Substitutions in a nanobody designed against a bacterial glutathione S-transferase

The target was a glutathione S-transferase from Pseudomonadota, possibly a single domain of the protein. Its site was a largely nonpolar surface formed by helices and their adjoining loops.

Target sequence: MRPEEKVHQPWLDRQWSKAERALDALNEAPPRLAGKLHAGHLAVAAALGYLNLRFEGKWERGRPKLKRWLKRFEEVHPELAKLLPHE

Starting nanobody: QVQLVESGGGSVQPGESLRLSCQASGRISDFFFMAWYRQAPGKQRELVARIYSFGGAQYGDSAWGRFTISRDNTRNTVYLQMTSLNVEDTAVYYCNGLLIDFSGGYKLYYYWGRGTQVTVSS

Folding the sequences together gives this model.
Amino acid sequence: MRPEEKVHQPWLDRQWSKAERALDALNEAPPRLAGKLHAGHLAVAAALGYLNLRFEGKWERGRPKLKRWLKRFEEVHPELAKLLPHE
Amino acid sequence: QVQLVESGGGSVQPGESLRLSCQASGRISDFFFMAWYRQAPGKQRELVARIYSFGGAQYGDSAWGRFTISRDNTRNTVYLQMTSLNVEDTAVYYCNGLLIDFSGGYKLYYYWGRGTQVTVSS
Repeated sequence: MRPEEKVHQPWLDRQWSKAERALDALNEAPPRLAGKLHAGHLAVAAALGYLNLRFEGKWERGRPKLKRWLKRFEEVHPELAKLLPHE
Repeated sequence: QVQLVESGGGSVQPGESLRLSCQASGRISDFFFMAWYRQAPGKQRELVARIYSFGGAQYGDSAWGRFTISRDNTRNTVYLQMTSLNVEDTAVYYCNGLLIDFSGGYKLYYYWGRGTQVTVSS
């Protein structure tokens, strides 16, 4: 077994499980976009952009509220959208 | 107003390593991101690495696999560990940070250091 395989599989499974629970909680109650923008909005948006960059959007599966939330964030704050992790 | 001061640049031979430091006069944990850019003579400034407030890092194509951005919030310092340097890495390296002020709406404040020279030659 190669070291990358060994480190990747079980460690990635544990980290992804933690991320999935956080993503599910956010999908149930995304930060409200009405009212003033705050650091929490940016933290969520940036984390999702990072997951798109690193994991090709897998976070969207089963999370339609959070998917719509990110699209709405990008529509309302297009200048900030350009600053999120991407490509 | 925040000041960013780079250090750690210098001349090295191909294959060697350097670690750049960027000292901030304010709390770097308040920044949306901190980043390193570089500019070689006659070329456009390009992203080398960016680290976001949540801890995730993004790397430009030239840095991928060789460079690591990190930060120490207690020292208000951002680092760029560069390994396997080659001649194409010769450039002025700039520290950059984005602060977002949420009072009264939001305002974007970009901060830049003066740069530190990295020269790779045999």

Numbering runs sequentially along each chain, with no antibody scheme. All structures and outcomes here are a model's predictions, plausible but untested by experiment.

1. The first mutant combined R50E, G56F and Y106F. In the nanobody's CDR2, Arg50 grazed target Leu83 and Gly56 grazed target Tyr50, while Tyr106 in CDR3 lay against target Leu37 and Leu80. It ranked far lower than the start. No reliable binding arrangement emerged, so the effects of the charge reversal, added ring and lost hydroxyl could not be separated.

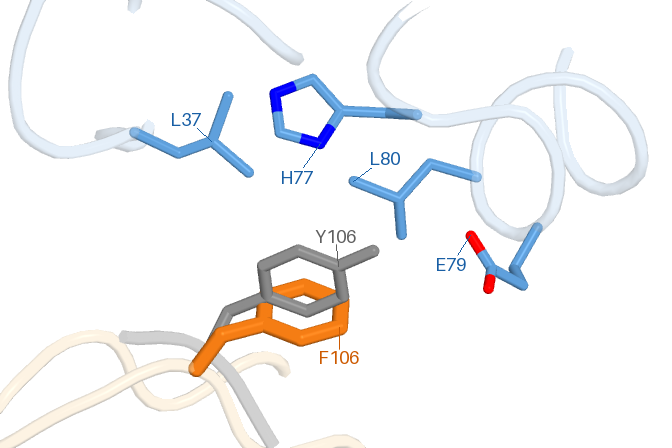
Y106F is overlaid on the starting pose beside target Leu37, His77, Glu79 and Leu80, with the old side chain gray, the new orange and the target blue. Here and below, any dashes link polar atoms that lie close in one sampled model; the description keeps to bonds found in a majority of the models.

2. F32W and Y106V came next. Phe32 in CDR1 nestled against target Leu42, Ala46 and Leu83, and Tyr106 against Leu37 and Leu80. The pair was expected to reduce affinity greatly, and the model found no dependable pose. Tryptophan may have crowded its patch, or valine fallen short of the leucines.

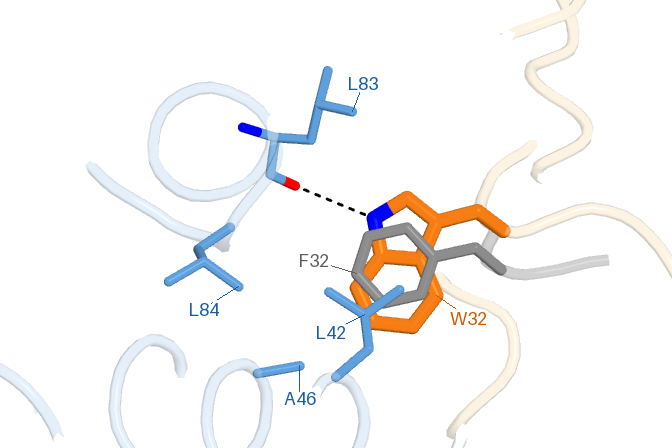
F32W is shown with target Leu42, Ala46, Leu83 and Leu84.

3. This mutant carried G56F, L98I and F102Y. Gly56 brushed target Tyr50; in CDR3, Leu98 rested on target Leu83 and Phe102 covered Leu37, His38, Ala39 and Leu42. It ranked higher and became the running best. Phe56 now met target Tyr50, Leu53 and Pro85, taking over Tyr50 from binder Phe54. Tyr102 kept its predecessor's partners, and Ile98 only skimmed Leu83. Binder Tyr106 also gained target His77, and Leu108 gained Leu80. A ring covering nonpolar surface that glycine had left open was a plausible contributor, though no substitution was tested alone.

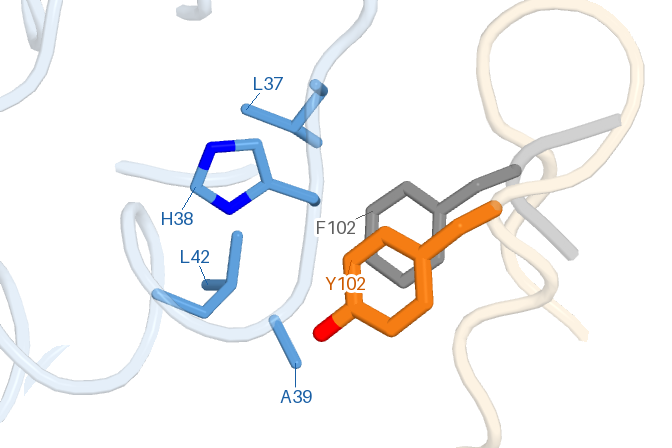
F102Y is shown with target Leu37, His38, Ala39 and Leu42.

4. Y52T and Q58Y both altered CDR2. Tyr52 hydrogen-bonded to the backbone of target Leu83 and Leu84 and leaned on Leu84 and Pro85; Gln58 touched target Leu53 and bonded to the His86 backbone. The ranking was essentially unchanged, and the running best stayed. Thr52 merely brushed target Ala46, but Tyr58 bonded to the Leu83 backbone and covered Leu84 and Pro85. The new tyrosine apparently took over the old one's job.

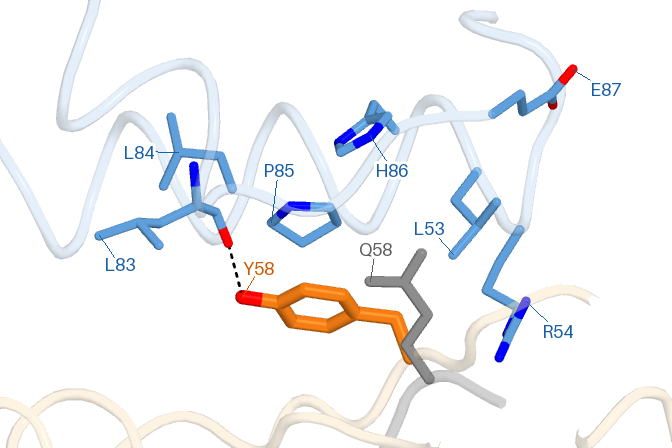
Q58Y is shown with target Leu53 and the stretch from Leu83 to Glu87.

5. F54G, Y59D and Y102H were combined. Binder Phe54 sat on target Ala46, Tyr59 had no consistent partner, and Tyr102 spanned target Leu37, His38, Ala39 and Leu42. A large drop in affinity was predicted, with no trustworthy pose. Removing one ring and making another smaller and more polar probably cost nonpolar contact, although the added charge might also have mattered.

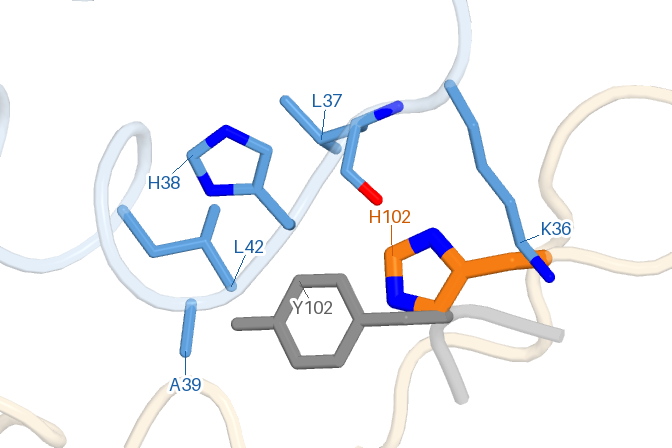
Y102H is shown with target Lys36, Leu37, His38, Ala39 and Leu42.

6. The substitutions were Y52M, Y102F and L108H. Tyr52 held the target backbone at Leu83 and Leu84, Tyr102 covered the patch around target Leu37, and Leu108 in CDR3 met target Leu80 and Leu83. This mutant ranked far lower and could not be placed with confidence. Methionine could not replace tyrosine's hydrogen bonds, and histidine was probably a poor partner for the leucines.

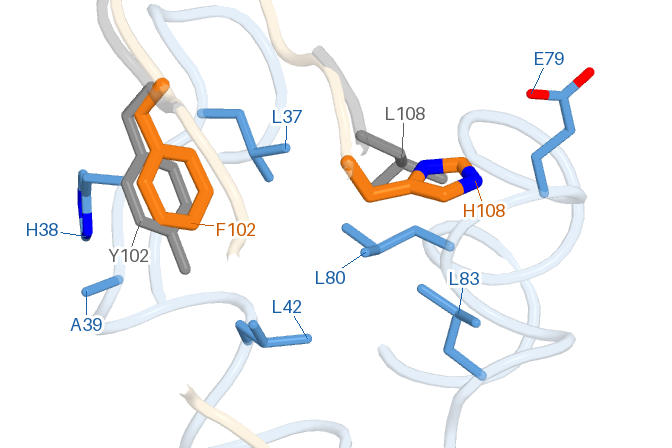
Y102F and L108H are shown with target Leu37, His38, Ala39, Leu42, Glu79, Leu80 and Leu83.

7. F56L was paired with Y106F. Phe56 contacted target Tyr50, Leu53 and Pro85, while Tyr106 touched target Leu37, His77 and Leu80 and hydrogen-bonded to His77. Together they were expected to reduce affinity. Leu56 missed Leu53, Phe106 lost His77 altogether, and binder Tyr102 slipped off target Leu42. Either the shorter reach or the missing hydroxyl could have been responsible.

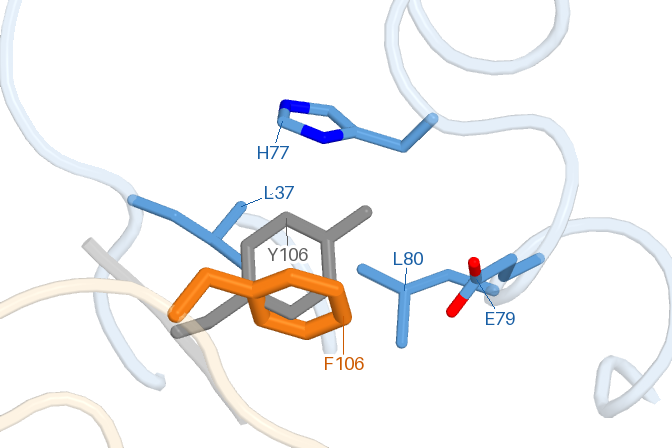
Y106F is shown with target Leu37, His77, Glu79 and Leu80.

8. F32W, Y52W and Y102V changed every CDR. Phe32 lay on target Leu42, Ala46 and Leu83, Tyr52 bonded to the Leu83 and Leu84 backbone, and Tyr102 covered the Leu37 patch. The combination ranked lower. Trp32 bonded to the Leu42 backbone and reached Leu80 and Leu84, but Trp52 made no hydrogen bonds and Val102 kept only Leu37 and His38. Binder Gln58 also lost its bond to target His86. The larger rings apparently did not repay those losses.

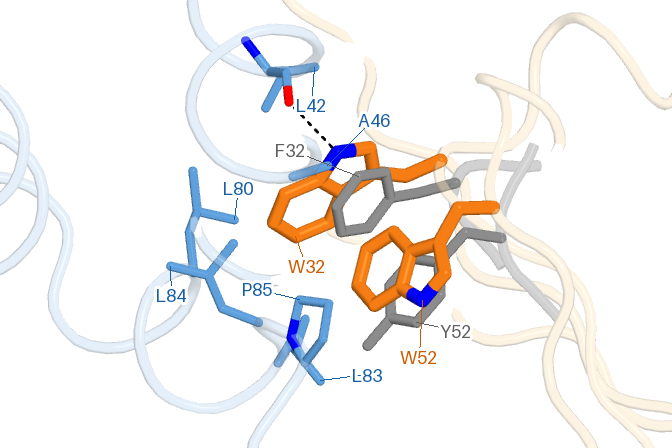
F32W and Y52W are shown with target Leu42, Ala46, Leu80, Leu83, Leu84 and Pro85.

9. R50Y, Y52H and Y102S followed. Binder Arg50 skimmed target Leu83 and Leu84, Tyr52 bonded to their backbone, and Tyr102 lay across the Leu37 patch. The result ranked far lower, without a credible pose. Histidine may have been too short for the backbone bonds, and serine too small and polar for the patch.

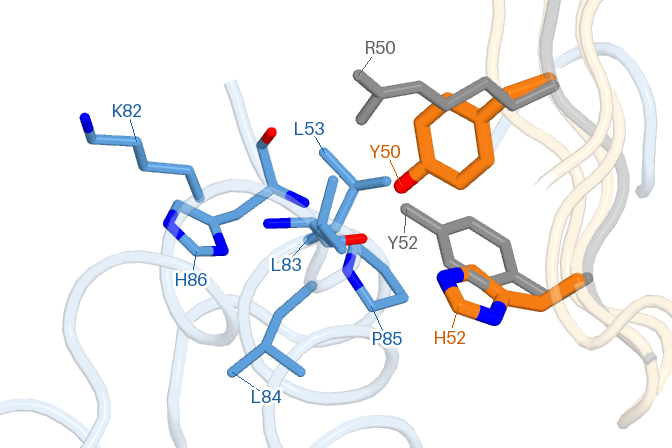
Y52H and R50Y are overlaid on the running best's pose beside target Leu53 and Lys82 through His86.

10. This mutant had F56M, Q58L and L108F. Phe56 met target Tyr50, Leu53 and Pro85, Gln58 met Leu53 and the His86 backbone, and Leu108 met Leu80 and Leu83. Affinity was expected to fall. Met56 gave up Leu53, Leu58 traded the hydrogen bond for Tyr50 and Pro85, and Phe108 added target Glu79. These contacts did not clearly explain the decline.

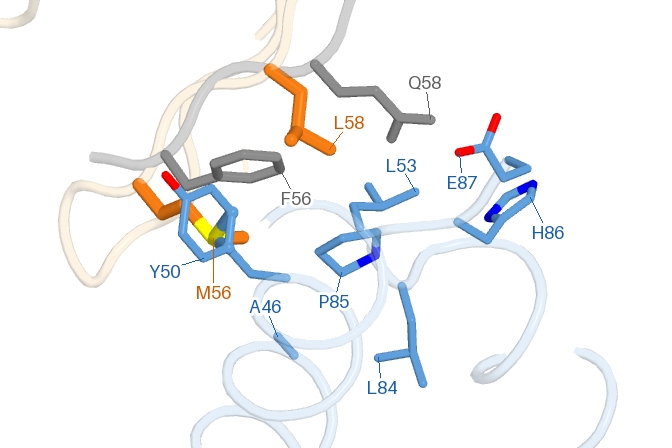
Q58L and F56M are shown with target Ala46, Tyr50, Leu53 and Leu84 through Glu87.

11. Q58E and Y106L replaced the glutamine bonded to target His86 and the tyrosine that bonded to target His77 and lay on Leu37 and Leu80. The mutant ranked far lower. Glu58 hardly touched Leu53, Pro85 or His86. Leu106 met Glu79 and Leu80 but abandoned Leu37 and His77. Both the charge beside nonpolar surface and the loss of the hydroxyl-bearing ring probably hurt.

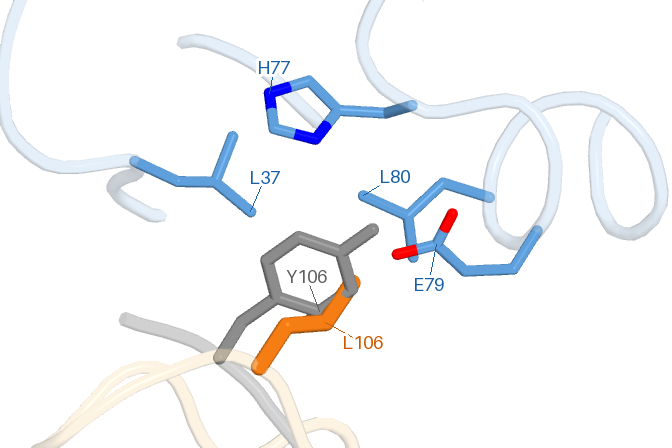
Y106L is shown with target Leu37, His77, Glu79 and Leu80.

12. F54M and Q58V were made in CDR2, where Phe54 touched target Ala46 and Gln58 engaged target Leu53 and the His86 backbone. The pair was expected to enhance affinity and became the running best. Met54 reached target Ala43 as well as Ala46, Val58 settled on Tyr50 and Leu53, and binder Phe56 gained target Ala47. A closer fit to the alanine-rich helix may have outweighed the lost hydrogen bond.

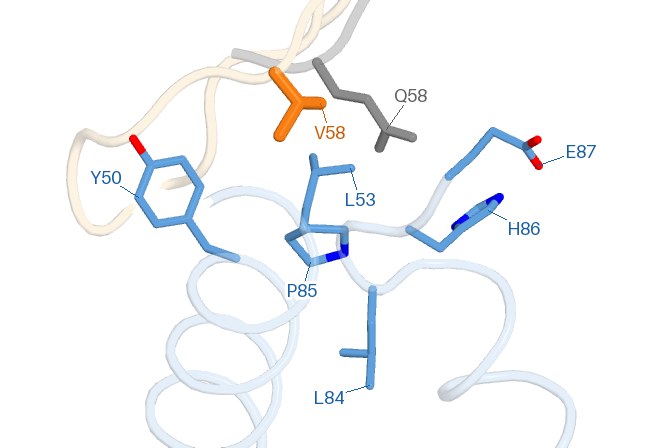
Q58V is shown with target Tyr50, Leu53 and Leu84 through Glu87.

13. F32Y and A57S each added a hydroxyl. Phe32 rested on target Leu42, Ala46 and Leu83, and Ala57 in CDR2 grazed target Tyr50. The mutant ranked far lower. Tyr32 kept those partners and even bonded to the Leu83 backbone, while Ser57 stayed peripheral. However, binder Phe56 lost target Ala47 and Tyr102 lost Leu42. Accommodating the hydroxyl at position 32 may have disturbed the surrounding fit, but the contacts hardly explained so large a drop.

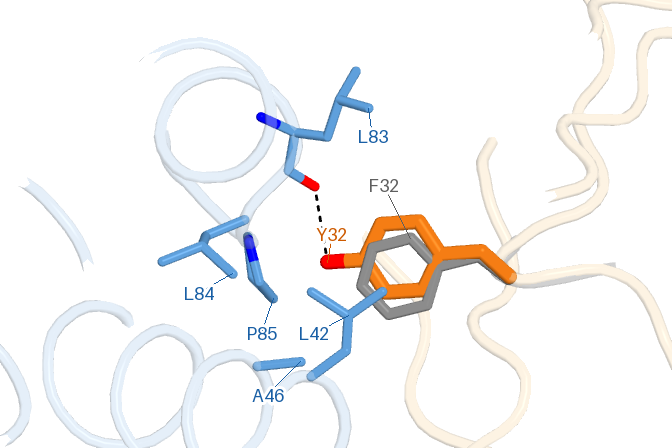
F32Y is shown with target Leu42, Ala46, Leu83, Leu84 and Pro85.

14. F32D and G104D introduced acids. Phe32 occupied the same nonpolar patch, and Gly104 in CDR3 brushed target Lys36. They were expected to reduce affinity sharply, and no convincing pose remained. Burying a carboxylate among leucines was probably costly, whatever Asp104 might have gained near the lysine.

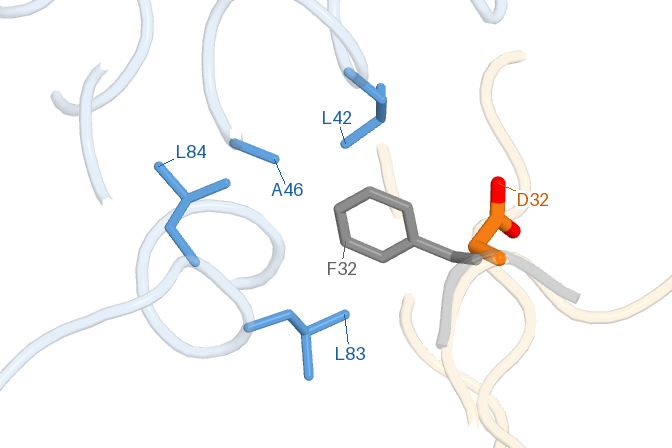
F32D is overlaid on the running best's pose beside target Leu42, Ala46, Leu83 and Leu84.

15. F56I was combined with Y102F. Phe56 now spanned target Ala46, Ala47, Tyr50 and Pro85, and Tyr102 covered the Leu37 patch. This ranked lower. Ile56 retained only Tyr50, Phe102 kept all the earlier partners, and binder Trp64 picked up target Arg2. The shrunken coverage at position 56 was the likelier cause.

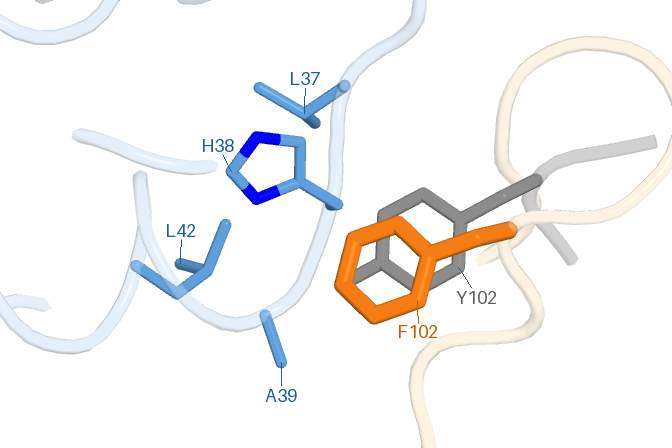
Y102F is shown with target Leu37, His38, Ala39 and Leu42.

16. A57K and L108I were tested together. Ala57 skimmed target Tyr50, and Leu108 lay on target Leu80 and Leu83. The mutant ranked higher and became the running best. Lys57 remained marginal, Ile108 added target Glu79, and binder Tyr106 regained its hydrogen bond to target His77. Isoleucine's branching may have seated CDR3 better, though a contribution from lysine could not be excluded.

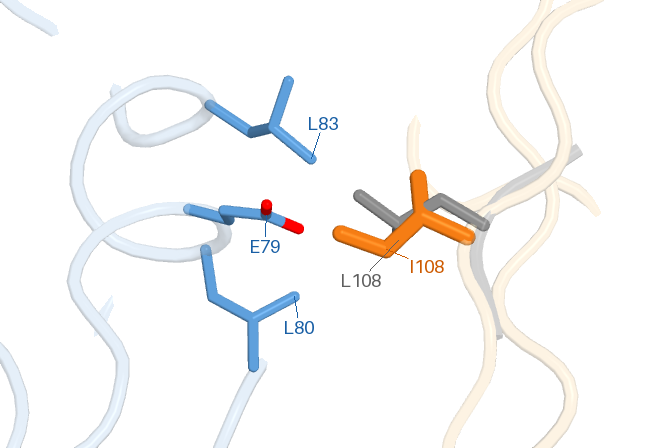
L108I is shown with target Glu79, Leu80 and Leu83.

Mutant 16 was the best overall, carrying F54M, G56F, A57K, Q58V, L98I, F102Y and L108I. It ranked far higher than the start, and its interface was predicted with confidence.

Final nanobody: QVQLVESGGGSVQPGESLRLSCQASGRISDFFFMAWYRQAPGKQRELVARIYSMGFKVYGDSAWGRFTISRDNTRNTVYLQMTSLNVEDTAVYYCNGILIDYSGGYKIYYYWGRGTQVTVSS

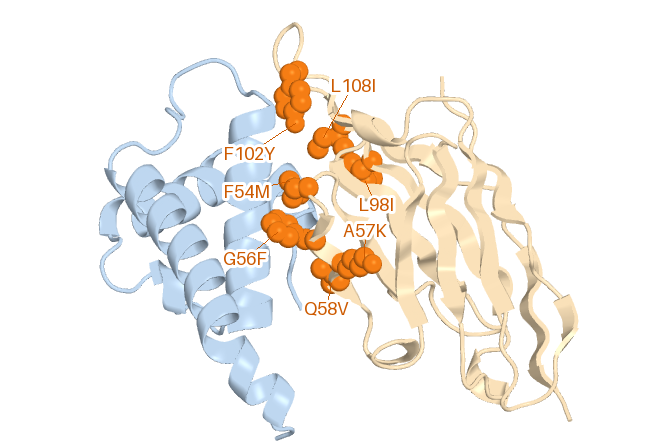
The final complex is shown with the target pale blue, the binder pale orange and the side chains that differ from the start as orange spheres.

The predictions favored broad nonpolar coverage with well-placed tyrosine hydroxyls, although substitutions were always tested in groups. In the binder's CDR1, they favored Phe32 against target Leu42, Ala46 and Leu83, with Phe33 also on Leu83. In CDR2, they favored Tyr52 bonded to the Leu83 and Leu84 backbone, a role that a tyrosine at 58 could partly assume. Flexible Met54 suited target Ala43 and Ala46, aromatic Phe56 suited Ala46, Ala47 and Tyr50, and compact Val58 suited Leu53 and Pro85. In CDR3, they favored Ile100 on target Leu42, a large ring at 102 over the Leu37 patch, Tyr106 bonded to His77, and branched Ile108 on Leu80 and Leu83.

On the same predictions, the things to avoid were acids at binder positions 32 and 58, larger rings at 32, non-aromatic residues at 56, small residues at 102 and any of the tested replacements for Tyr106. An extra hydrogen bond or contact did not in itself signal a better design.